The target is a YdhG-like domain-containing protein from Furfurilactobacillus siliginis.

Target sequence: MKLADVVTTYIESFDEPVRSRLEAVRALVHQLVPDVTEKIGYQMPAFVDQGRNLIYIGGFKDHLGVFPGVVDDQFAEYRTGKGTLQFKNNVPLPMDVIAQVVKAKHSALLKK

Starting antibody Fv, numbered sequentially along each chain: VH: QVQLVESGPEMRKPGESLKISCKTSGYTADVSFIAWVRQLPGKGLQWMGIILVGSSLKRYHPSVQGHVTMSTDSSLTTAYLQWSSLKASDTGIYYCARIDVDFDEEPTLYSWGQGTLVTVSS VL: DIQLTQSPDSLAVSLGERATINCKSSQSLLDYYNVDYTLAWYQHKSGQPPKLLFFWASNRASGVSDRFSGSGSGTDFTLTIDNLQAEDVALYYCQHSLYMISNFGQGTKLEIK

The predicted pose of the binder on its target:
């Protein structure tokens, strides 16, 4: 089983709307960072760019989690705890916000 | 810094049900997991499974898949391990362990409960 | 799933000497980025919960003596205890994290010679 297959298996283990939301974020990451690769880390999908972790995504009972581990006031509406971004299942998924997170993480990696 | 308090010792007969608990507090990490690990008489440590706190994600070791159920309460402060039908071979010590992951910090921390002795005999 | 085989099953070492415990995995645990628990080491004393010694093969857990060291990668891993003390008598386990399923090694009993 290839690593990409294990991420698909993870996503397909969820019911809607979480399954579609996870797949939408997965597709967005590949669109924004074409060379990104996938793995399972900490029991959830991780996206890796040039040897560094870009983001993790996880399905939760009432939300989709995105883990950049970054505290930034522009994302405060979605931030909980130590920097987890949570996107409630009962509201539209803000793909533009998620894209900004991915772009910010990608830019930070390029500067290194 | 994280404390886990497991429920007290249990004595049961084969075929009976049982639910043991692991209460924890002080969630401050980005993501937390609860793992269950057991030690059967004369055996080493056996990983039984893991649950992602606040998620439907559960992973069971094949040796216990279908025999036990892991769950959490709605407040996410208590994790459970339960059997619908105990076997004598379930006799052992059951530990819960909490794994905290902070994606912007260095190490993942492990905290262990004190263990729950489960005795299953006729 | 990935199996871990420890060697030796038991060993006896004199106080002040070096104990060496090996762990071999059935498949490479090398994660390109090492962000997961690829390999961990535990000390387990009777009547106590297990104690984490190392994660990611060589990263020392808080409160673990510098007499302990972890090394290795891929399929071969080593736990070393220098200047052995009486309080080091215990069972020692390696553990891996596959993306879904984890296993412990069978354990190694360490005794004072």
């Amino acid at each position: 089983m290839k690593l990409a297959d294990v991420v698909t298996t993870y996503i397909e283990s969820f019911d809607e709307p979480v399954r579609s939301r996870l797949e939408a974020v997965r597709a967005l990451v590949h669109q924004l960072v074409p060379d990104v690769t996938e793995k399972i880390g900490y029991q959830m999908p991780a996206f890796v760019d040039q040897g560094r972790n870009l983001i993790y995504i996880g399905g939760f009972k009432d939300h989709l989690g995105v883990f950049p581990g970054v505290v930034d006031d522009q994302f405060a509406e979605y931030r909980t705890g130590k920097g987890t971004l949570q996107f409630k299942n009962n509201v539209p998924l803000p793909m533009d916000v998620i894209a900004q997170v991915v772009k910010a993480k990608h830019s930070a990696l390029l500067k290194k | 810094q994280v404390q886990l308090v497991e429920s007290g010792p249990e004595m049961r007969k084969p075929g009976e049900s049982l639910k043991i608990s692991c209460k924890t507090s002080g969630y401050t990490a980005d993501v937390s997991f609860i793992a269950w690990v057991r030690q059967l008489p004369g055996k080493g440590l056996q990983w039984m499974g893991i649950i992602l706190v606040g998620s439907s994600l559960k992973r069971y070791h094949p040796s216990v898949q279908g025999h036990v159920t892991m769950s959490t309460d709605s407040s996410l402060t208590t994790a459970y391990l339960q059997w619908s039908s105990l076997k004598a071979s379930d006799t052992g010590i059951y530990y819960c362990a909490r794994i905290d992951v902070d994606f912007d910090e260095e190490p993942t921390l492990y905290s262990w409960g004190q263990g729950t002795l489960v005795t299953v005999s006729s | 799933d990935i199996q871990l085989t420890q060697s030796p099953d038991s060993l006896a070492v004199s106080l002040g000497e070096r104990a060496t415990i090996n762990c071999k995995s059935s498949q490479s645990l090398l994660d390109y980025y090492n962000v997961d628990y690829t390999l961990a080491w535990y000390q387990h004393k009777s009547g106590q919960p297990p104690k984490l010694l190392f994660f990611w093969a060589s990263n020392r857990a808080s409160g673990v003596s510098d007499r302990f060291s972890g090394s290795g990668s891929g399929t071969d891993f080593t736990l070393t205890i220098d200047n052995l003390q009486a309080e080091d008598v215990a069972l020692y386990y390696c553990q891996h994290s596959l993306y879904m399923i984890s296993n412990f090694g069978q354990g190694t009993k360490l005794e004072i010679k």

Every structure and binding effect described here is a computed prediction, not a measurement.

In round 1, heavy-chain R59V in CDR-H2 is predicted to be harmless, ranking about level with the starting design. The arginine only grazes target Y10 and Q43, and the valine makes no lasting contact, so there is probably little to lose here. Elsewhere, heavy-chain D30 gains packing and a hydrogen bond with the backbone of target G83, while heavy-chain D102 loses its salt bridge to target K82. The starting design remains the parent, the best design so far, on which the next mutation is made.

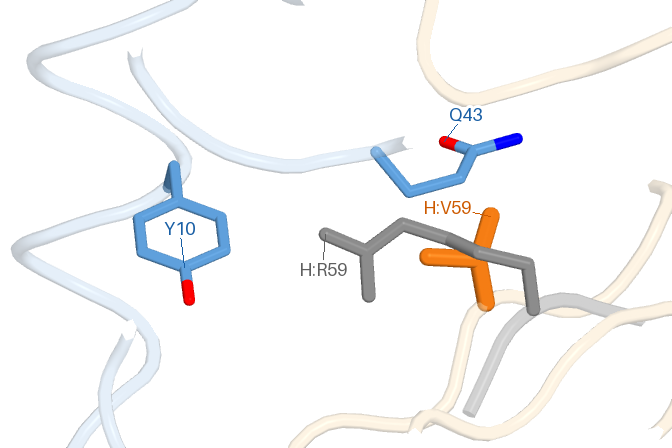
Heavy-chain R59V with target Y10 and Q43, showing the old side chain in gray, the new one in orange and target residues in blue. Here and below, any dashes link polar atoms that lie close in one sampled model; some don't hold up in repeat predictions, and the text doesn't count them.

Round 2 introduces heavy-chain F33T/light-chain Y33E, which outperforms the parent in silico. In CDR-H1, the phenylalanine rests against target loop residues Y42 and Q43, which the smaller threonine scarcely reaches. In CDR-L1, the tyrosine brushes target T37 and K39, and the glutamate has no stable partner. The pose shifts: heavy-chain D30 gains hydrogen bonds to the backbone of target K82 and G83 and packs against G83, while heavy-chain S55 loses its packing on target F60. The new seating may account for the gain, but neither mutation can be credited alone. Both are carried forward.

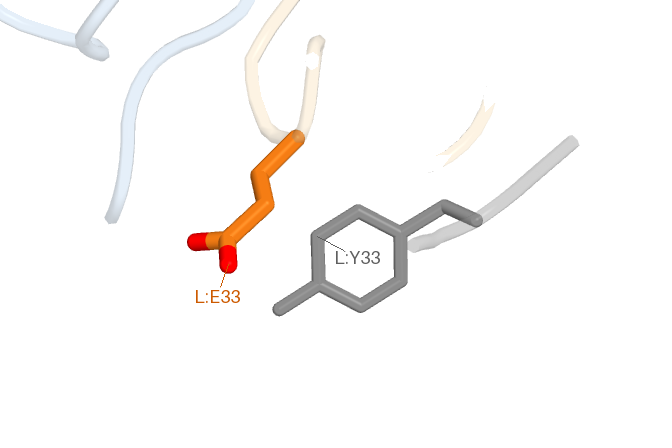
Light-chain Y33E, with the old binder laid onto the new pose and no target residue close enough to draw.

Light-chain N34T, in round 3, ranks lower than the parent. The CDR-L1 asparagine forms a backbone-to-backbone hydrogen bond with I40 in a target strand, whereas the threonine leans on L3 in a target helix. A β-branched residue may disturb the loop shape that this bond requires. Heavy-chain S55 regains its contact with target F60, apparently without making up the difference, and the parent is retained.

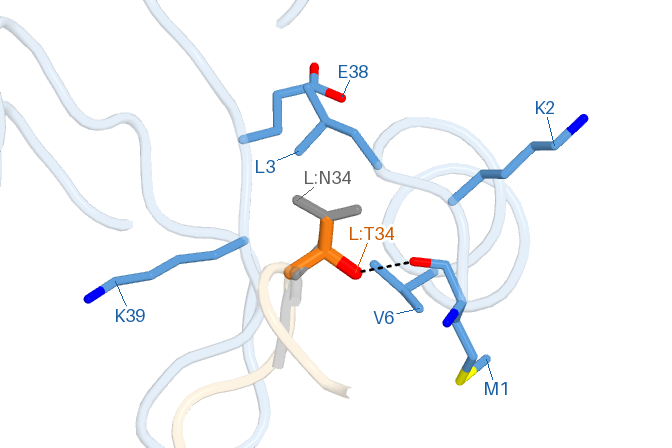
Light-chain N34T near target L3, V6, E38 and K39.

Round 4 tests heavy-chain D30H in CDR-H1, and the calculation disfavors it. The aspartate lies against target G83 and hydrogen-bonds to target T84 and the backbone of K82 and G83. The histidine only packs against K82, although heavy-chain D104 picks up a contact with target P68. A compact carboxylate is well suited to accepting hydrogen bonds from a loop's amides and hydroxyls, and losing that network is the likely cost. The aspartate stays.

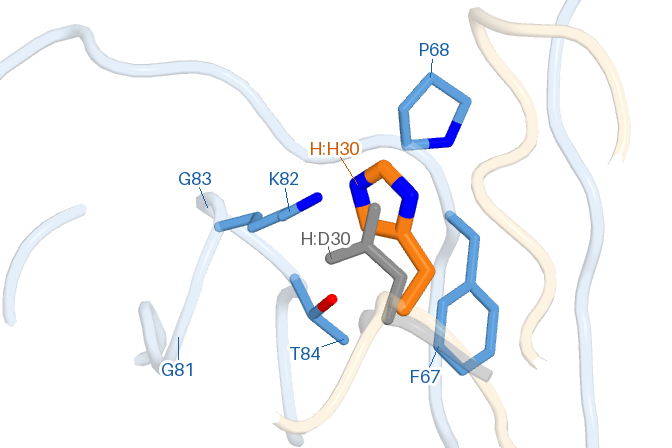
Heavy-chain D30H with target F67, P68 and the loop from G81 to T84.

In round 5, the light-chain Y99G variant is predicted to bind more tightly. The CDR-L3 tyrosine packs against target Y10 and I40, while the glycine makes only marginal contact with target I40 and Q43. Light-chain D36 also loses its packing and salt bridge with target K39. These losses do not explain the improvement, although glycine might let the loop settle more comfortably in this particular parent. The variant becomes the new parent.

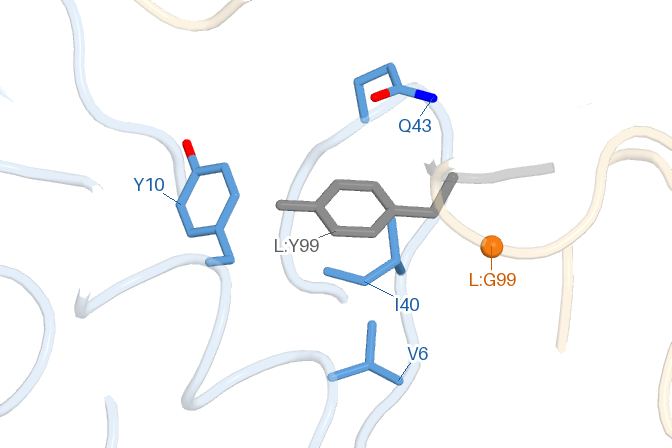
Light-chain Y99G with target V6, Y10, I40 and Q43.

Heavy-chain V101I, the CDR-H3 mutation of round 6, underperforms in silico. Both side chains sit against target Y42, and the differences appear elsewhere. Heavy-chain D30 trades its contacts with target G83 for hydrogen bonds to target T80 and the G81 backbone. Heavy-chain F103 gains target T84, and heavy-chain V31 loses target M44. The extra carbon may nudge the neighboring CDR-H1 loop out of register without adding a useful contact of its own. The mutation is dropped.

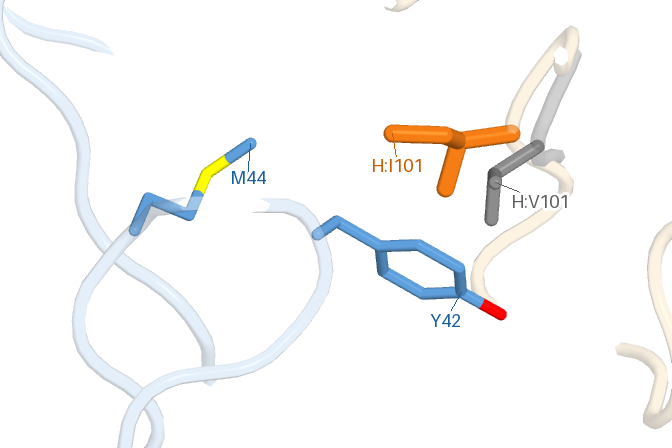
Heavy-chain V101I beside target Y42 and M44.

Round 7 makes heavy-chain V31Y/L57I, which ranks far lower than the parent. In the parent, V31 of CDR-H1 fits against target M44 and F67, and L57 of CDR-H2 against target Y10. The variant cannot be placed reliably on the target, so its contacts are unknown. Tyrosine may be too large for the hydrophobic site that valine occupies, or isoleucine may have the wrong shape for target Y10, but the two effects cannot be separated. Neither mutation is kept.

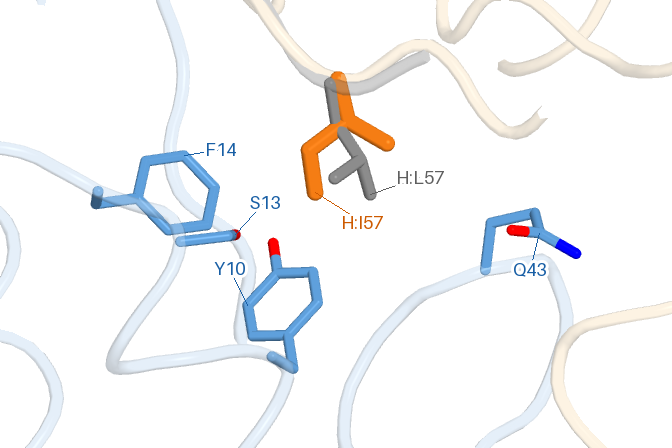
Heavy-chain L57I, with the variant laid onto the parent's pose near target Y10, S13, F14 and Q43.

For round 8, the mutation is heavy-chain V53Y in CDR-H2, and it is predicted to be very harmful. Valine and tyrosine alike only skim target F60. However, heavy-chain L52 and F103 both lose their packing against target M44, while heavy-chain R59 gains a hydrogen bond to target S13. The damage therefore seems indirect, with the large ring perhaps displacing the residues that cover the methionine. The parent is unchanged.

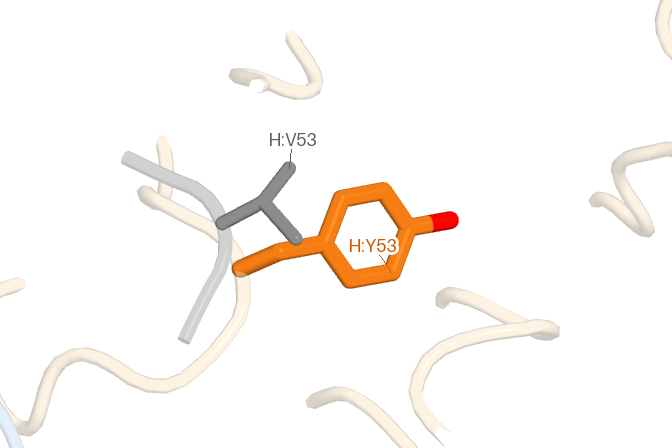
Heavy-chain V53Y, with no target residue near enough to be shown.

The calculation strongly disfavors heavy-chain S56H in round 9. This CDR-H2 serine hardly touches target loop residue F14, whereas the histidine packs against it, and light-chain D36 recovers its salt bridge to target K39. These added contacts do not account for the result. The imidazole might carry a steric or desolvation cost, and simply reaching F14 is evidently not enough. The histidine is not carried forward.

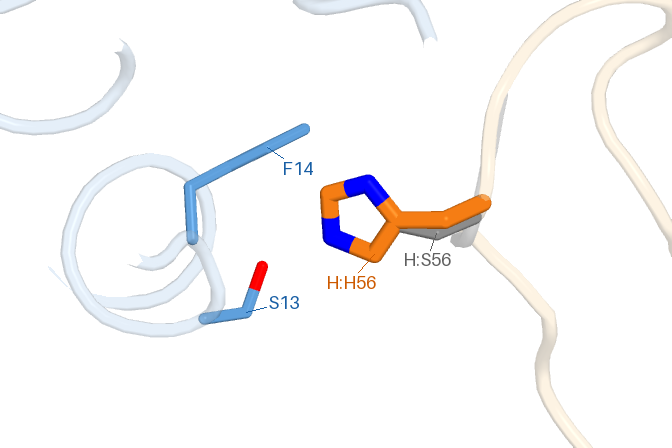
Heavy-chain S56H next to target S13 and F14.

Round 10 introduces light-chain D36G in CDR-L1, and the variant is predicted to bind more weakly. The aspartate lies against target Y42 and hydrogen-bonds to Y56 in a target strand, while the glycine holds no persistent contact. The loss of a polar partner for the tyrosine is a plausible cause, and added loop flexibility may contribute. The parent keeps its aspartate.

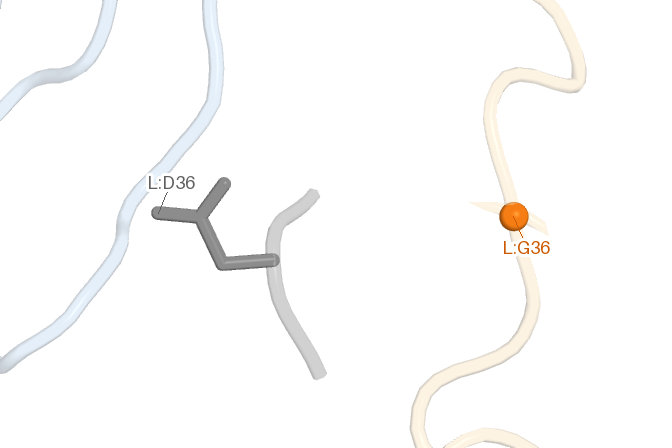
Light-chain D36G, with the old binder superimposed on the new pose and no target residue within drawing range.

In round 11, heavy-chain S56P is favored by the calculation. Where the serine only grazes target F14, the proline packs against both F14 and F60. Heavy-chain T33 and L57 also gain contacts with target Q43, and heavy-chain R59 forms a hydrogen bond to target S13. The compact, nonpolar ring probably suits the two aromatic side chains and may hold CDR-H2 in a useful conformation. Histidine, which reaches F14 alone, is larger and more polar and offers no such restraint. The proline variant becomes the parent.

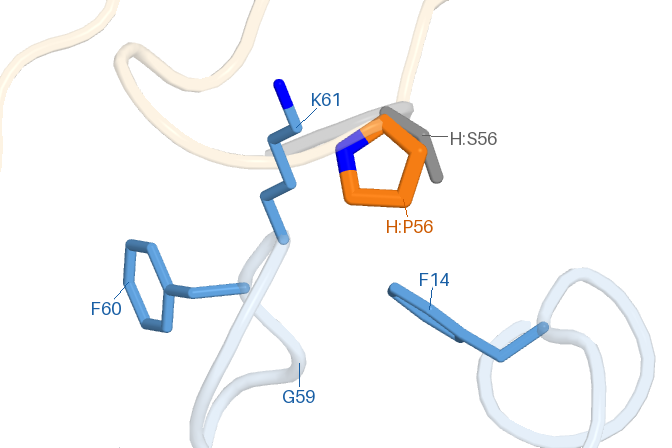
Heavy-chain S56P with target F14, G59, F60 and K61.

Heavy-chain V53Y/light-chain M100T, tested in round 12, underperforms in silico by a wide margin. Heavy-chain position 53 again has only glancing contact with target F60 before and after mutation. In CDR-L3, the methionine packs against target Y10 and Q43, whereas the shorter threonine just brushes target I40 and Q43. Heavy-chain T33 loses target Q43, heavy-chain L57 moves from Q43 to target F14, and the bond between heavy-chain R59 and target S13 disappears. Since V53Y alone is strongly disfavored in an earlier parent, the share due to M100T is uncertain. Both are discarded.

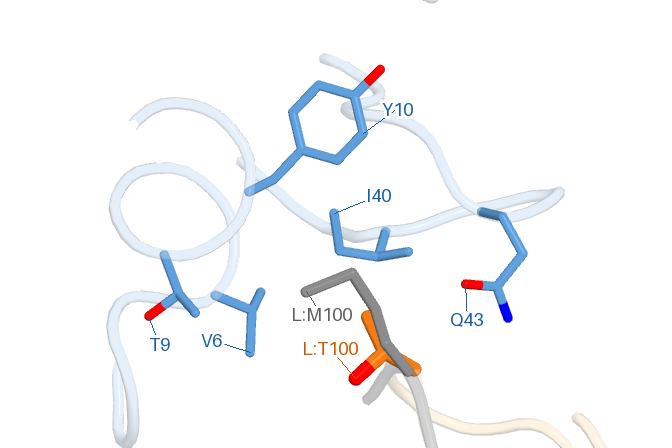
Light-chain M100T with target V6, T9, Y10, I40 and Q43.

Round 13 applies heavy-chain V101I to the current parent, and it ranks lower. Either residue packs against target Y42. This time heavy-chain D104 gains target V70, while heavy-chain T33 and light-chain M100 both lose their packing on target Q43. The affected contacts differ from those of round 6, but both rounds suggest that extra bulk here unsettles the surrounding interface. Valine is retained.

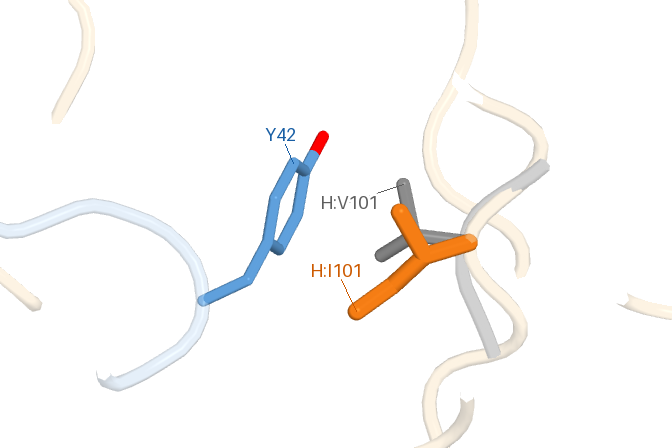
Heavy-chain V101I against target Y42.

In round 14, the reversion light-chain G99Y is predicted to be harmless, with no clear change in rank. The glycine lies at the fringe of target I40 and Q43, and the restored tyrosine rests on target L3 instead of its earlier partners, Y10 and I40. Heavy-chain L57 gains target F14, while light-chain D31 loses its salt bridge to target K39 and light-chain M100 loses target Q43. The advantage of glycine in round 5 thus appears to depend on context, possibly on where the tyrosine ring lies. The parent keeps the glycine.

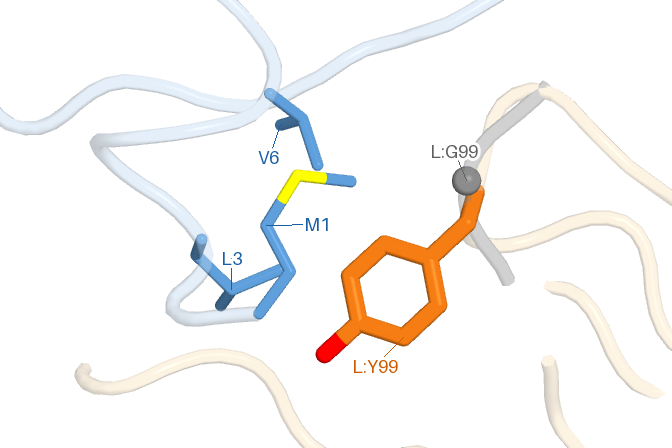
Light-chain G99Y near target M1, L3 and V6.

The best design overall is that of round 11, which carries heavy-chain F33T/S56P and light-chain Y33E/Y99G. It ranks far higher than the starting design, and its interface is predicted with confidence.

Final design: VH: QVQLVESGPEMRKPGESLKISCKTSGYTADVSTIAWVRQLPGKGLQWMGIILVGSPLKRYHPSVQGHVTMSTDSSLTTAYLQWSSLKASDTGIYYCARIDVDFDEEPTLYSWGQGTLVTVSS VL: DIQLTQSPDSLAVSLGERATINCKSSQSLLDYENVDYTLAWYQHKSGQPPKLLFFWASNRASGVSDRFSGSGSGTDFTLTIDNLQAEDVALYYCQHSLGMISNFGQGTKLEIK

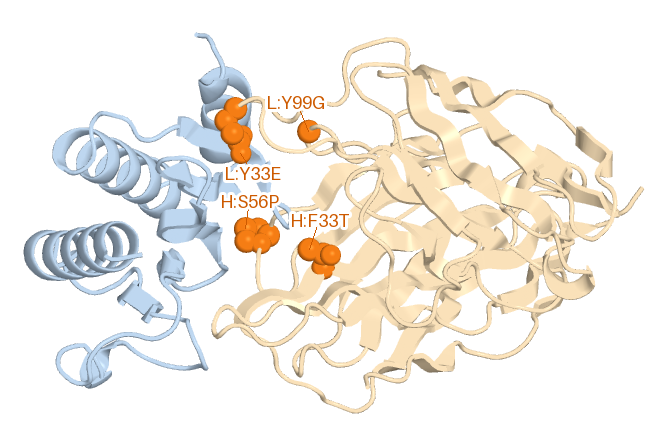
The whole final complex, with the target in pale blue, the binder in pale orange and side chains that differ from the start as orange spheres.

Against this target, the predictions favor a closely fitted hydrophobic surface supplied mainly by the heavy chain. Heavy-chain V31, L52 and F103 cover target M44, with F103 also reaching target Y42, Y56 and F67. Heavy-chain I99 and V101 meet target Y42, and valine is preferred to isoleucine at 101. Proline at heavy-chain 56 spans target F14 and F60. Heavy-chain L57 and light-chain M100 lay nonpolar side chains against target Y10 and Q43, with heavy-chain T33 and I50 also at Q43. The threonine is supported only together with light-chain E33, which touches target T37 in the final model.

The favored polar contacts center on an aspartate at heavy-chain 30, which hydrogen-bonds to the target loop from K82 to T84. Heavy-chain G54 and S55 bond to the backbone of target K61 and G59, and heavy-chain D102 and light-chain D31 form salt bridges with target K82 and K39, respectively. Light-chain N34 and D36 outperform their tested replacements, although neither is among the final model's main contacts. Heavy-chain 59 tolerates valine in the starting design, and glycine at light-chain 99 matches or exceeds tyrosine.

The predictions argue against removing the aspartates at heavy-chain 30 and light-chain 36, and against adding bulk through heavy-chain V53Y, S56H or V101I. The heavy-chain pair V31Y/L57I is also best avoided. Overall, they favor compact side chains that preserve the neighboring packing and hydrogen bonds over larger ones that merely add a contact.